The target is an MmcQ/YjbR family DNA-binding protein from Coprobacter.

Target sequence: MTVEDLRDYCLSLPGVTEKMPWIGRKVYSGGLCFYICGKWFCFCDVDNFDFINIKLPSEMGEELRSEYDAVRPGWHMNKKYWNSIYPGRDLSDVRIKELIRISYDTVVASLPLKDRTGLMPQEST

Starting minibinder sequence: PHFSPETQKKVEEIVEKIKNNDKVDDEEIFELWVQLEEIIKSFVEKGGMSEMARALYRRIRKYAR

Every structure and binding effect here is predicted by computer rather than measured.

Should we expect Q35W to leave binding intact, or change it? The prediction is a change for the worse. Gln35, on the binder's second helix, only grazes the target's Arg25. With tryptophan there, the binder cannot be placed reliably on the target, so poor room for a bulky ring is only a guess at the cause. The starting sequence remains the working design.

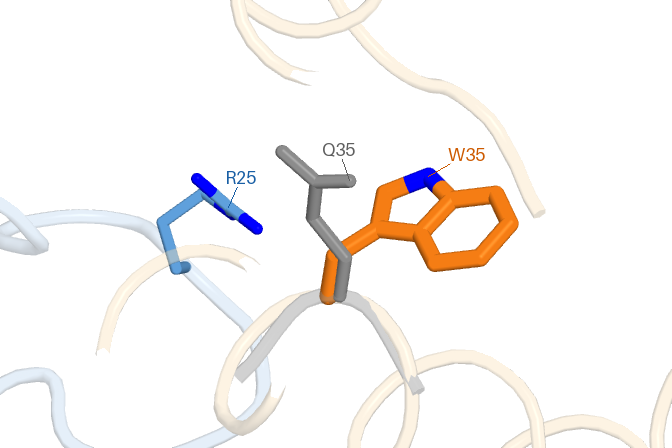
Q35W beside the target's Arg25, with the old side chain in gray, the new one in orange and target residues in blue. Dashes in these pictures mark polar contacts in a single prediction; some don't hold up in repeat predictions, and the text doesn't count them.

What's the likely effect of D26Y? A loss in predicted binding. Asp26, on helix 2, forms a salt bridge with the target's Lys55, hydrogen bonds to Trp82 and rests against Met77 and Trp82. Tyrosine keeps that packing and adds contact with the target's Trp40, including a hydrogen bond to its backbone, but gives up aspartate's polar links. Those links seem to be worth more, and Asp26 stays.

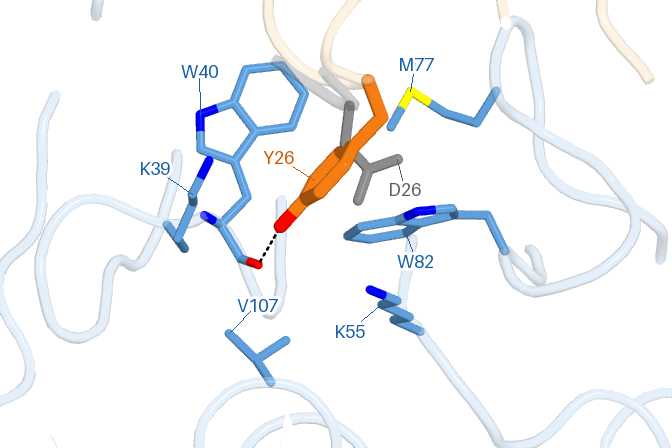
D26Y among the target's Trp40, Lys55, Met77 and Trp82.

What's the binding verdict on K62R? Indifferent: no real change is predicted. Lys62, on helix 3, brushes the target's Lys79, and arginine finds no lasting partner. The edit preserves the charge at a position that appears to contribute little, and it is not kept.

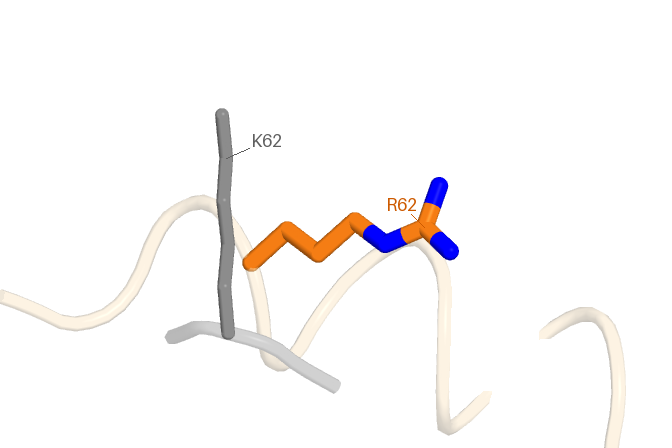
K62R, with no target residue near enough to be drawn.

If E38R/K62F/A64G went into the binder, would the complex be more or less stable? Less stable, by prediction. Glu38, on helix 2, packs against the target's Arg25, forms a salt bridge with it and hydrogen bonds to the backbone of Lys26. The binder's Lys62 and Ala64 only skim the target from helix 3. Reversing the charge beside Arg25 is a plausible culprit, but the edits come together and the modelled arrangement is uncertain. None is kept.

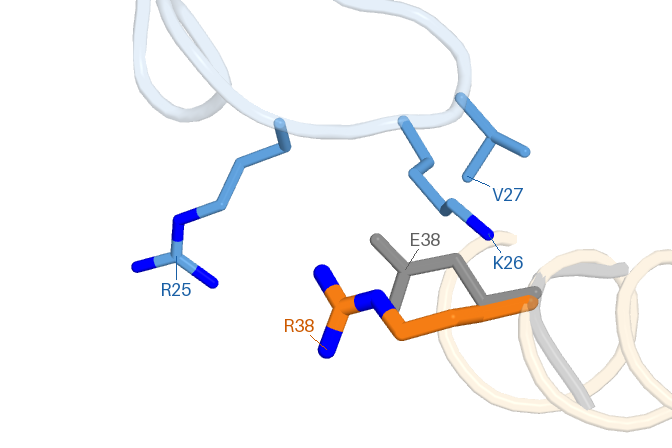
E38R beside the target's Arg25, Lys26 and Val27.

Compared with the working design, is the E31W/E38A/R65L candidate expected to bind better? No, predicted binding declines sharply. The binder's Glu31 and Glu38 both form salt bridges with the target's Arg25, and Glu31 also hydrogen bonds to its Trp22. Arg65, at the binder's tail, hardly reaches the target's Lys79. The candidate has no dependable placement and is dropped. Removing both acids from around Arg25 probably hurts, though the edits cannot be separated.

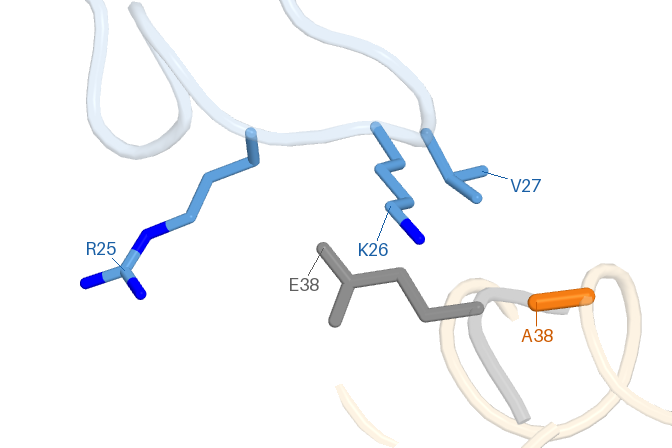
E38A next to the target's Arg25, Lys26 and Val27.

Should we expect S42Q to preserve binding, or change it? It is predicted to stay intact. Ser42, on helix 2, hydrogen bonds to Lys26 in a target loop, whereas glutamine makes only glancing contact there. That bond seems dispensable, perhaps because water can replace it. The working design is unchanged.

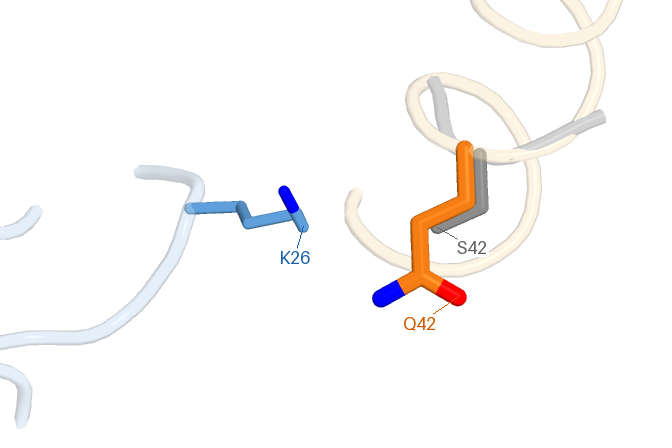
S42Q beside the target's Lys26.

What's the likely effect of D26Y/A64V/R65V? Binding is predicted to weaken. Tyr26 again trades aspartate's polar links to the target's Lys55 and Trp82 for contact with Trp40. Val64 sits more firmly against the target's His76 than alanine does, and its backbone hydrogen bonds to Lys79, while Val65 stays as peripheral as arginine. Since D26Y is unfavorable alone, it probably outweighs anything the valines offer. The candidate is set aside.

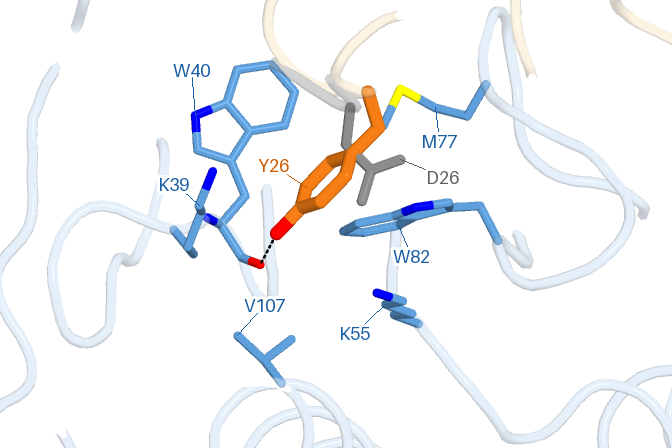
D26Y in this candidate, with the target's Trp40, Lys55, Met77 and Trp82.

What's the verdict on Q35D? Indifferent, with predicted binding about the same. Aspartate turns glutamine's faint contact with the target's Arg25 into a salt bridge. That arginine already pairs with the binder's Glu31 and Glu38, so another acid may add too little to repay the cost of shedding its water. Gln35 stays.

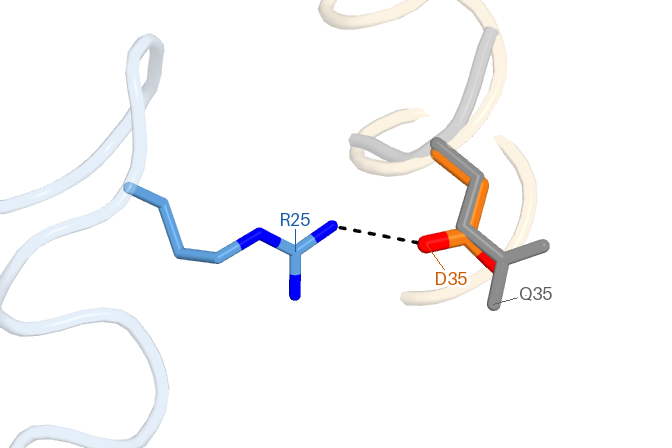
Q35D beside the target's Arg25.

If N21P went into the binder, would the complex be more or less stable? More stable, as modelled. Asn21 lies in the loop before helix 2 and scarcely meets the target's Asn78. Proline packs against that residue, and the binder's neighboring Asp22 gains a hydrogen bond to it. Proline restricts the backbone, so it may hold the loop in a shape that suits both contacts. N21P joins the working design.

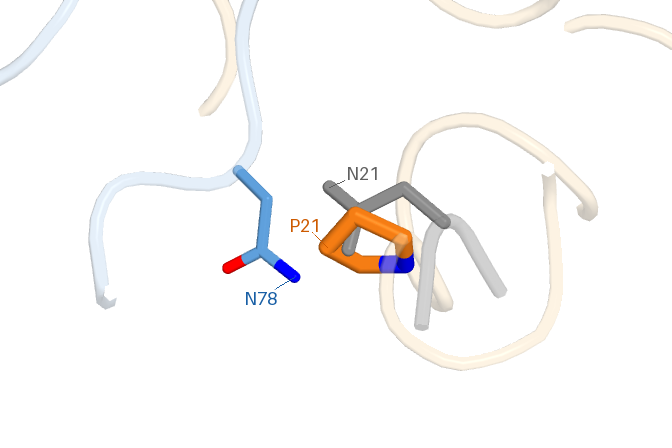
N21P beside the target's Asn78.

Does E38K improve on the working design? No, computed binding falls a long way. Lysine makes no lasting contact with the target, giving up Glu38's hold on the target's Arg25 and Lys26 backbone. The binder's Glu31 also loses its salt bridge to Arg25, and its Glu27 loses the one to the target's Lys39. This single edit suggests that a positive charge facing the basic loop unsettles contacts well along helix 2. Glu38 stays.

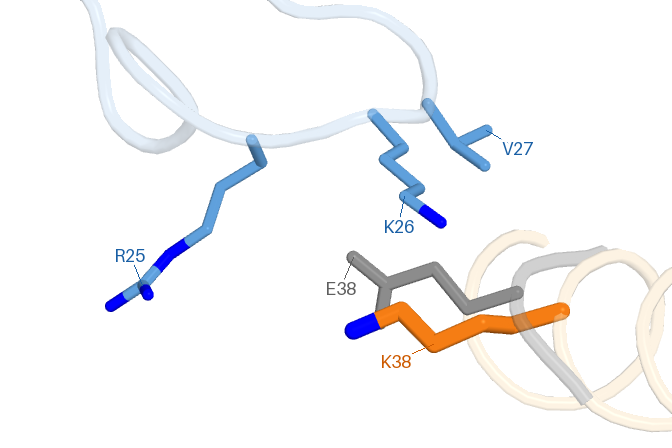
E38K with the target's Arg25, Lys26 and Val27.

Should we expect E27P/E37R/E38I to leave binding intact, or change it? The prediction is a large change for the worse. In the working design, Glu27 engages the target's Lys39 and Trp40, Glu37 its Val27, Tyr28 and His76, and Glu38 its Arg25 and Lys26. The candidate removes all these acids, and proline may also disturb helix 2. With no trustworthy model of the new contacts, the blame cannot be divided, and the edits are discarded.

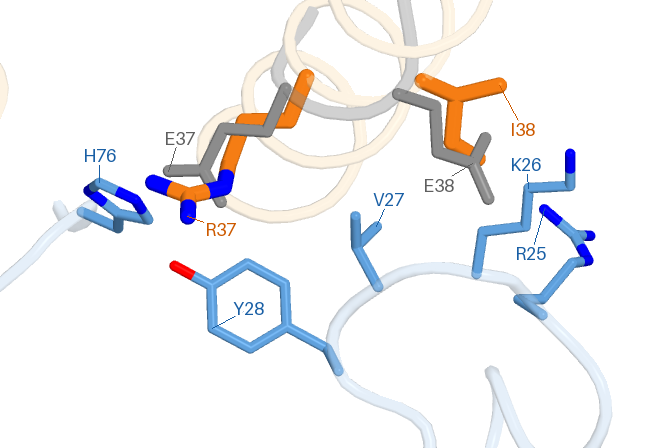
E37R/E38I near the target's Arg25, Lys26, Val27, Tyr28 and His76.

What's the likely effect of R65N? No real change is expected. In the working design, Arg65 now hydrogen bonds through its backbone to the target's Lys79. Asparagine only brushes the target's Pro73, Trp75 and Lys79. The binder's last side chain seems to matter little, and this candidate is not adopted.

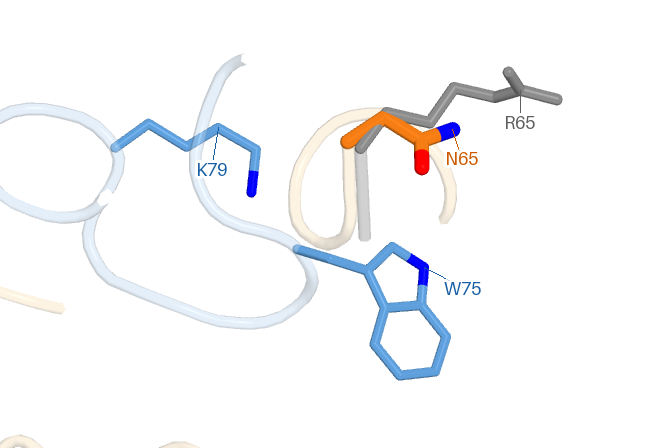
R65N near the target's Trp75 and Lys79.

What's the binding verdict on E37Y? Favorable: stronger predicted binding. Like glutamate, tyrosine at this helix 2 position touches the target's Val27 and hydrogen bonds to His76, but it also packs against that histidine. The binder's Trp33 gains a hydrogen bond to the His76 backbone, and its Ala64 and Glu38 settle against His76 and Val27 respectively. Positions 34 and 37 lose their packing with the target's Tyr28, yet a closer fit around His76 appears to more than compensate. E37Y is carried forward.

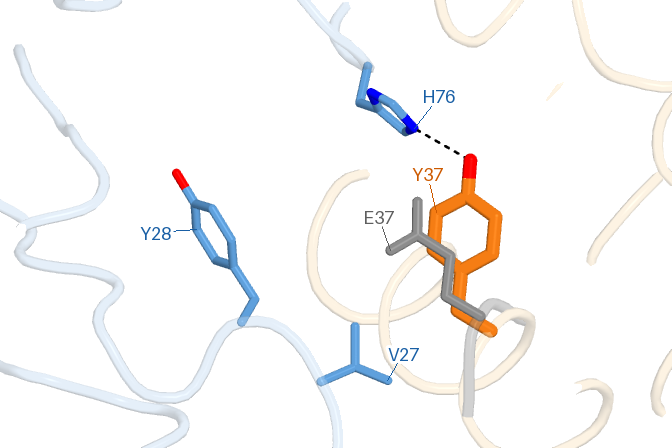
E37Y among the target's Val27, Tyr28 and His76.

Would E27I/V34Y/R65Q make the complex more or less stable? Much less stable, by prediction. Ile27 lies against the target's Tyr35 and Trp40 but cannot make glutamate's salt bridge to Lys39 or its hydrogen bond to the Trp40 backbone. Tyr34 keeps valine's contact with the target's Trp22 and reaches Arg25 and Val27, while Gln65 retains the backbone bond to Lys79.

The binder's Asp25 picks up the target's Lys39, but Glu31 and Glu38 both lose their bridges to Arg25, and Trp33 loses its bond to His76. Crowding by Tyr34 and the missing acid at 27 could each contribute. None of the edits is kept.

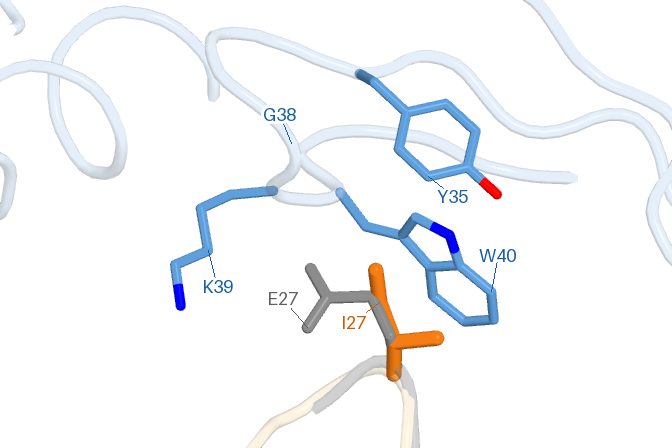
E27I among the target's Tyr35, Gly38, Lys39 and Trp40.

Compared with the working design, is I29L/A53I/R65N expected to bind better? Yes, predicted binding improves. Leu29, on helix 2, rests against the target's Met77 as isoleucine does. Position 53, on helix 3, has no lasting target contact before or after, and Asn65 keeps the backbone bond to the target's Lys79. These contacts do not explain the gain. R65N was neutral alone in an earlier working design, which hints at the other edits without singling out either. All three are carried forward.

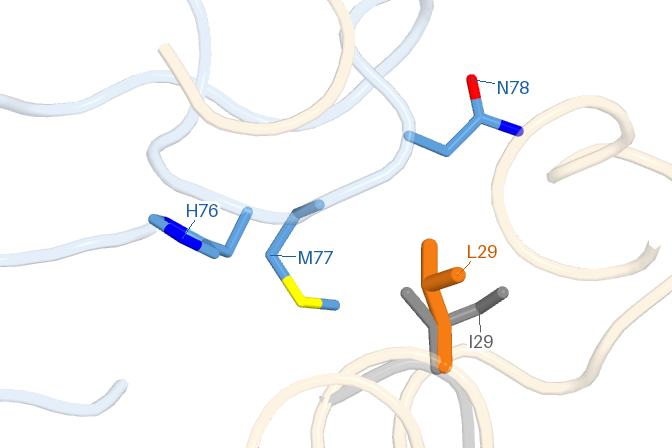
I29L beside the target's His76, Met77 and Asn78.

Should we expect L29E to leave binding intact, or change it? It is predicted to become far worse. Glutamate still lies against the target's Met77 and adds a hydrogen bond to the Asn78 backbone, while the binder's Ala64 loses its backbone bond to the target's Lys79. Isoleucine and leucine both suit this spot, so the likely cost is tucking a charge against nonpolar methionine. Leu29 stays.

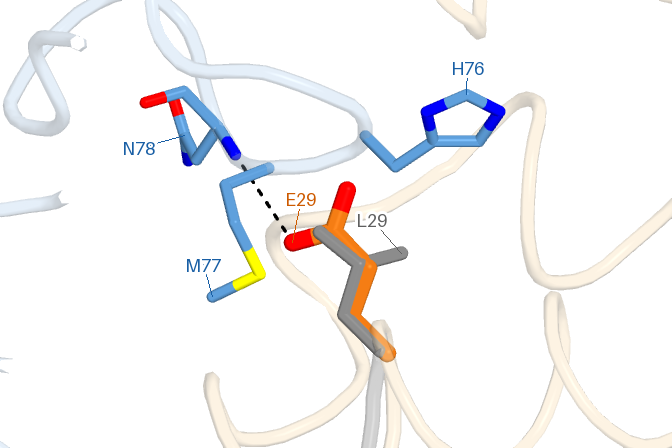
L29E beside the target's His76, Met77 and Asn78.

The best design overall carries N21P/I29L/E37Y/A53I/R65N. It is predicted to bind far better than the start, and its interface is modelled with confidence.

Final sequence: PHFSPETQKKVEEIVEKIKNPDKVDDEELFELWVQLYEIIKSFVEKGGMSEMIRALYRRIRKYAN

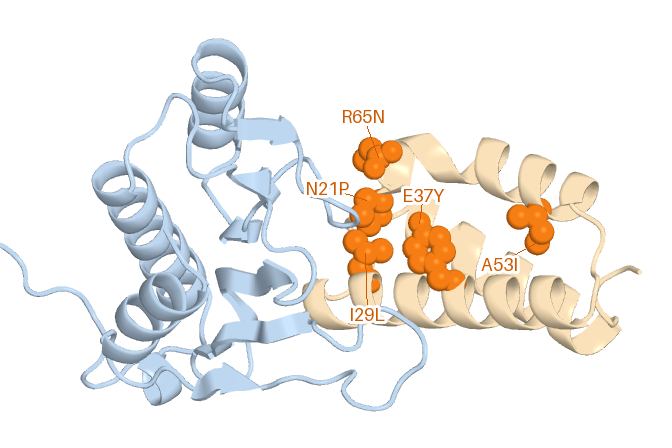
The whole final complex, with the target in pale blue, the binder in pale orange and side chains that differ from the start as orange spheres.

Against this target, the predictions favor a helix that combines well-placed acids with nonpolar and aromatic packing. The binder's Asp26 pairs with the target's Lys55, Glu27 with its Lys39, and Glu31 and Glu38 with its Arg25. Single edits support the acids at 26 and 38, while the case for 27 and 31 rests on contacts and combined edits.

Among these acids sits Phe30, never edited, which nestles against the target's Trp22, Tyr28, Trp40, Phe43 and the loop from Trp75 to Met77. Around it, the favored design offers the aliphatic Leu29 to the target's Met77, the compact Val34 to its Trp22 and Val27, and the aromatic Trp33 and Tyr37 to its His76. Proline at binder position 21 adds a loop contact with the target's Asn78. Positions 42, 62 and 65 tolerate the polar replacements tried singly.

The predictions disfavor a positive charge at binder position 38, an acid at 29, tyrosine at 26 and tryptophan at 35. They also caution against judging an edit by one new bond: an extra salt bridge at 35 leaves predicted binding unchanged, and new hydrogen bonds at 26 and 29 come with predicted losses.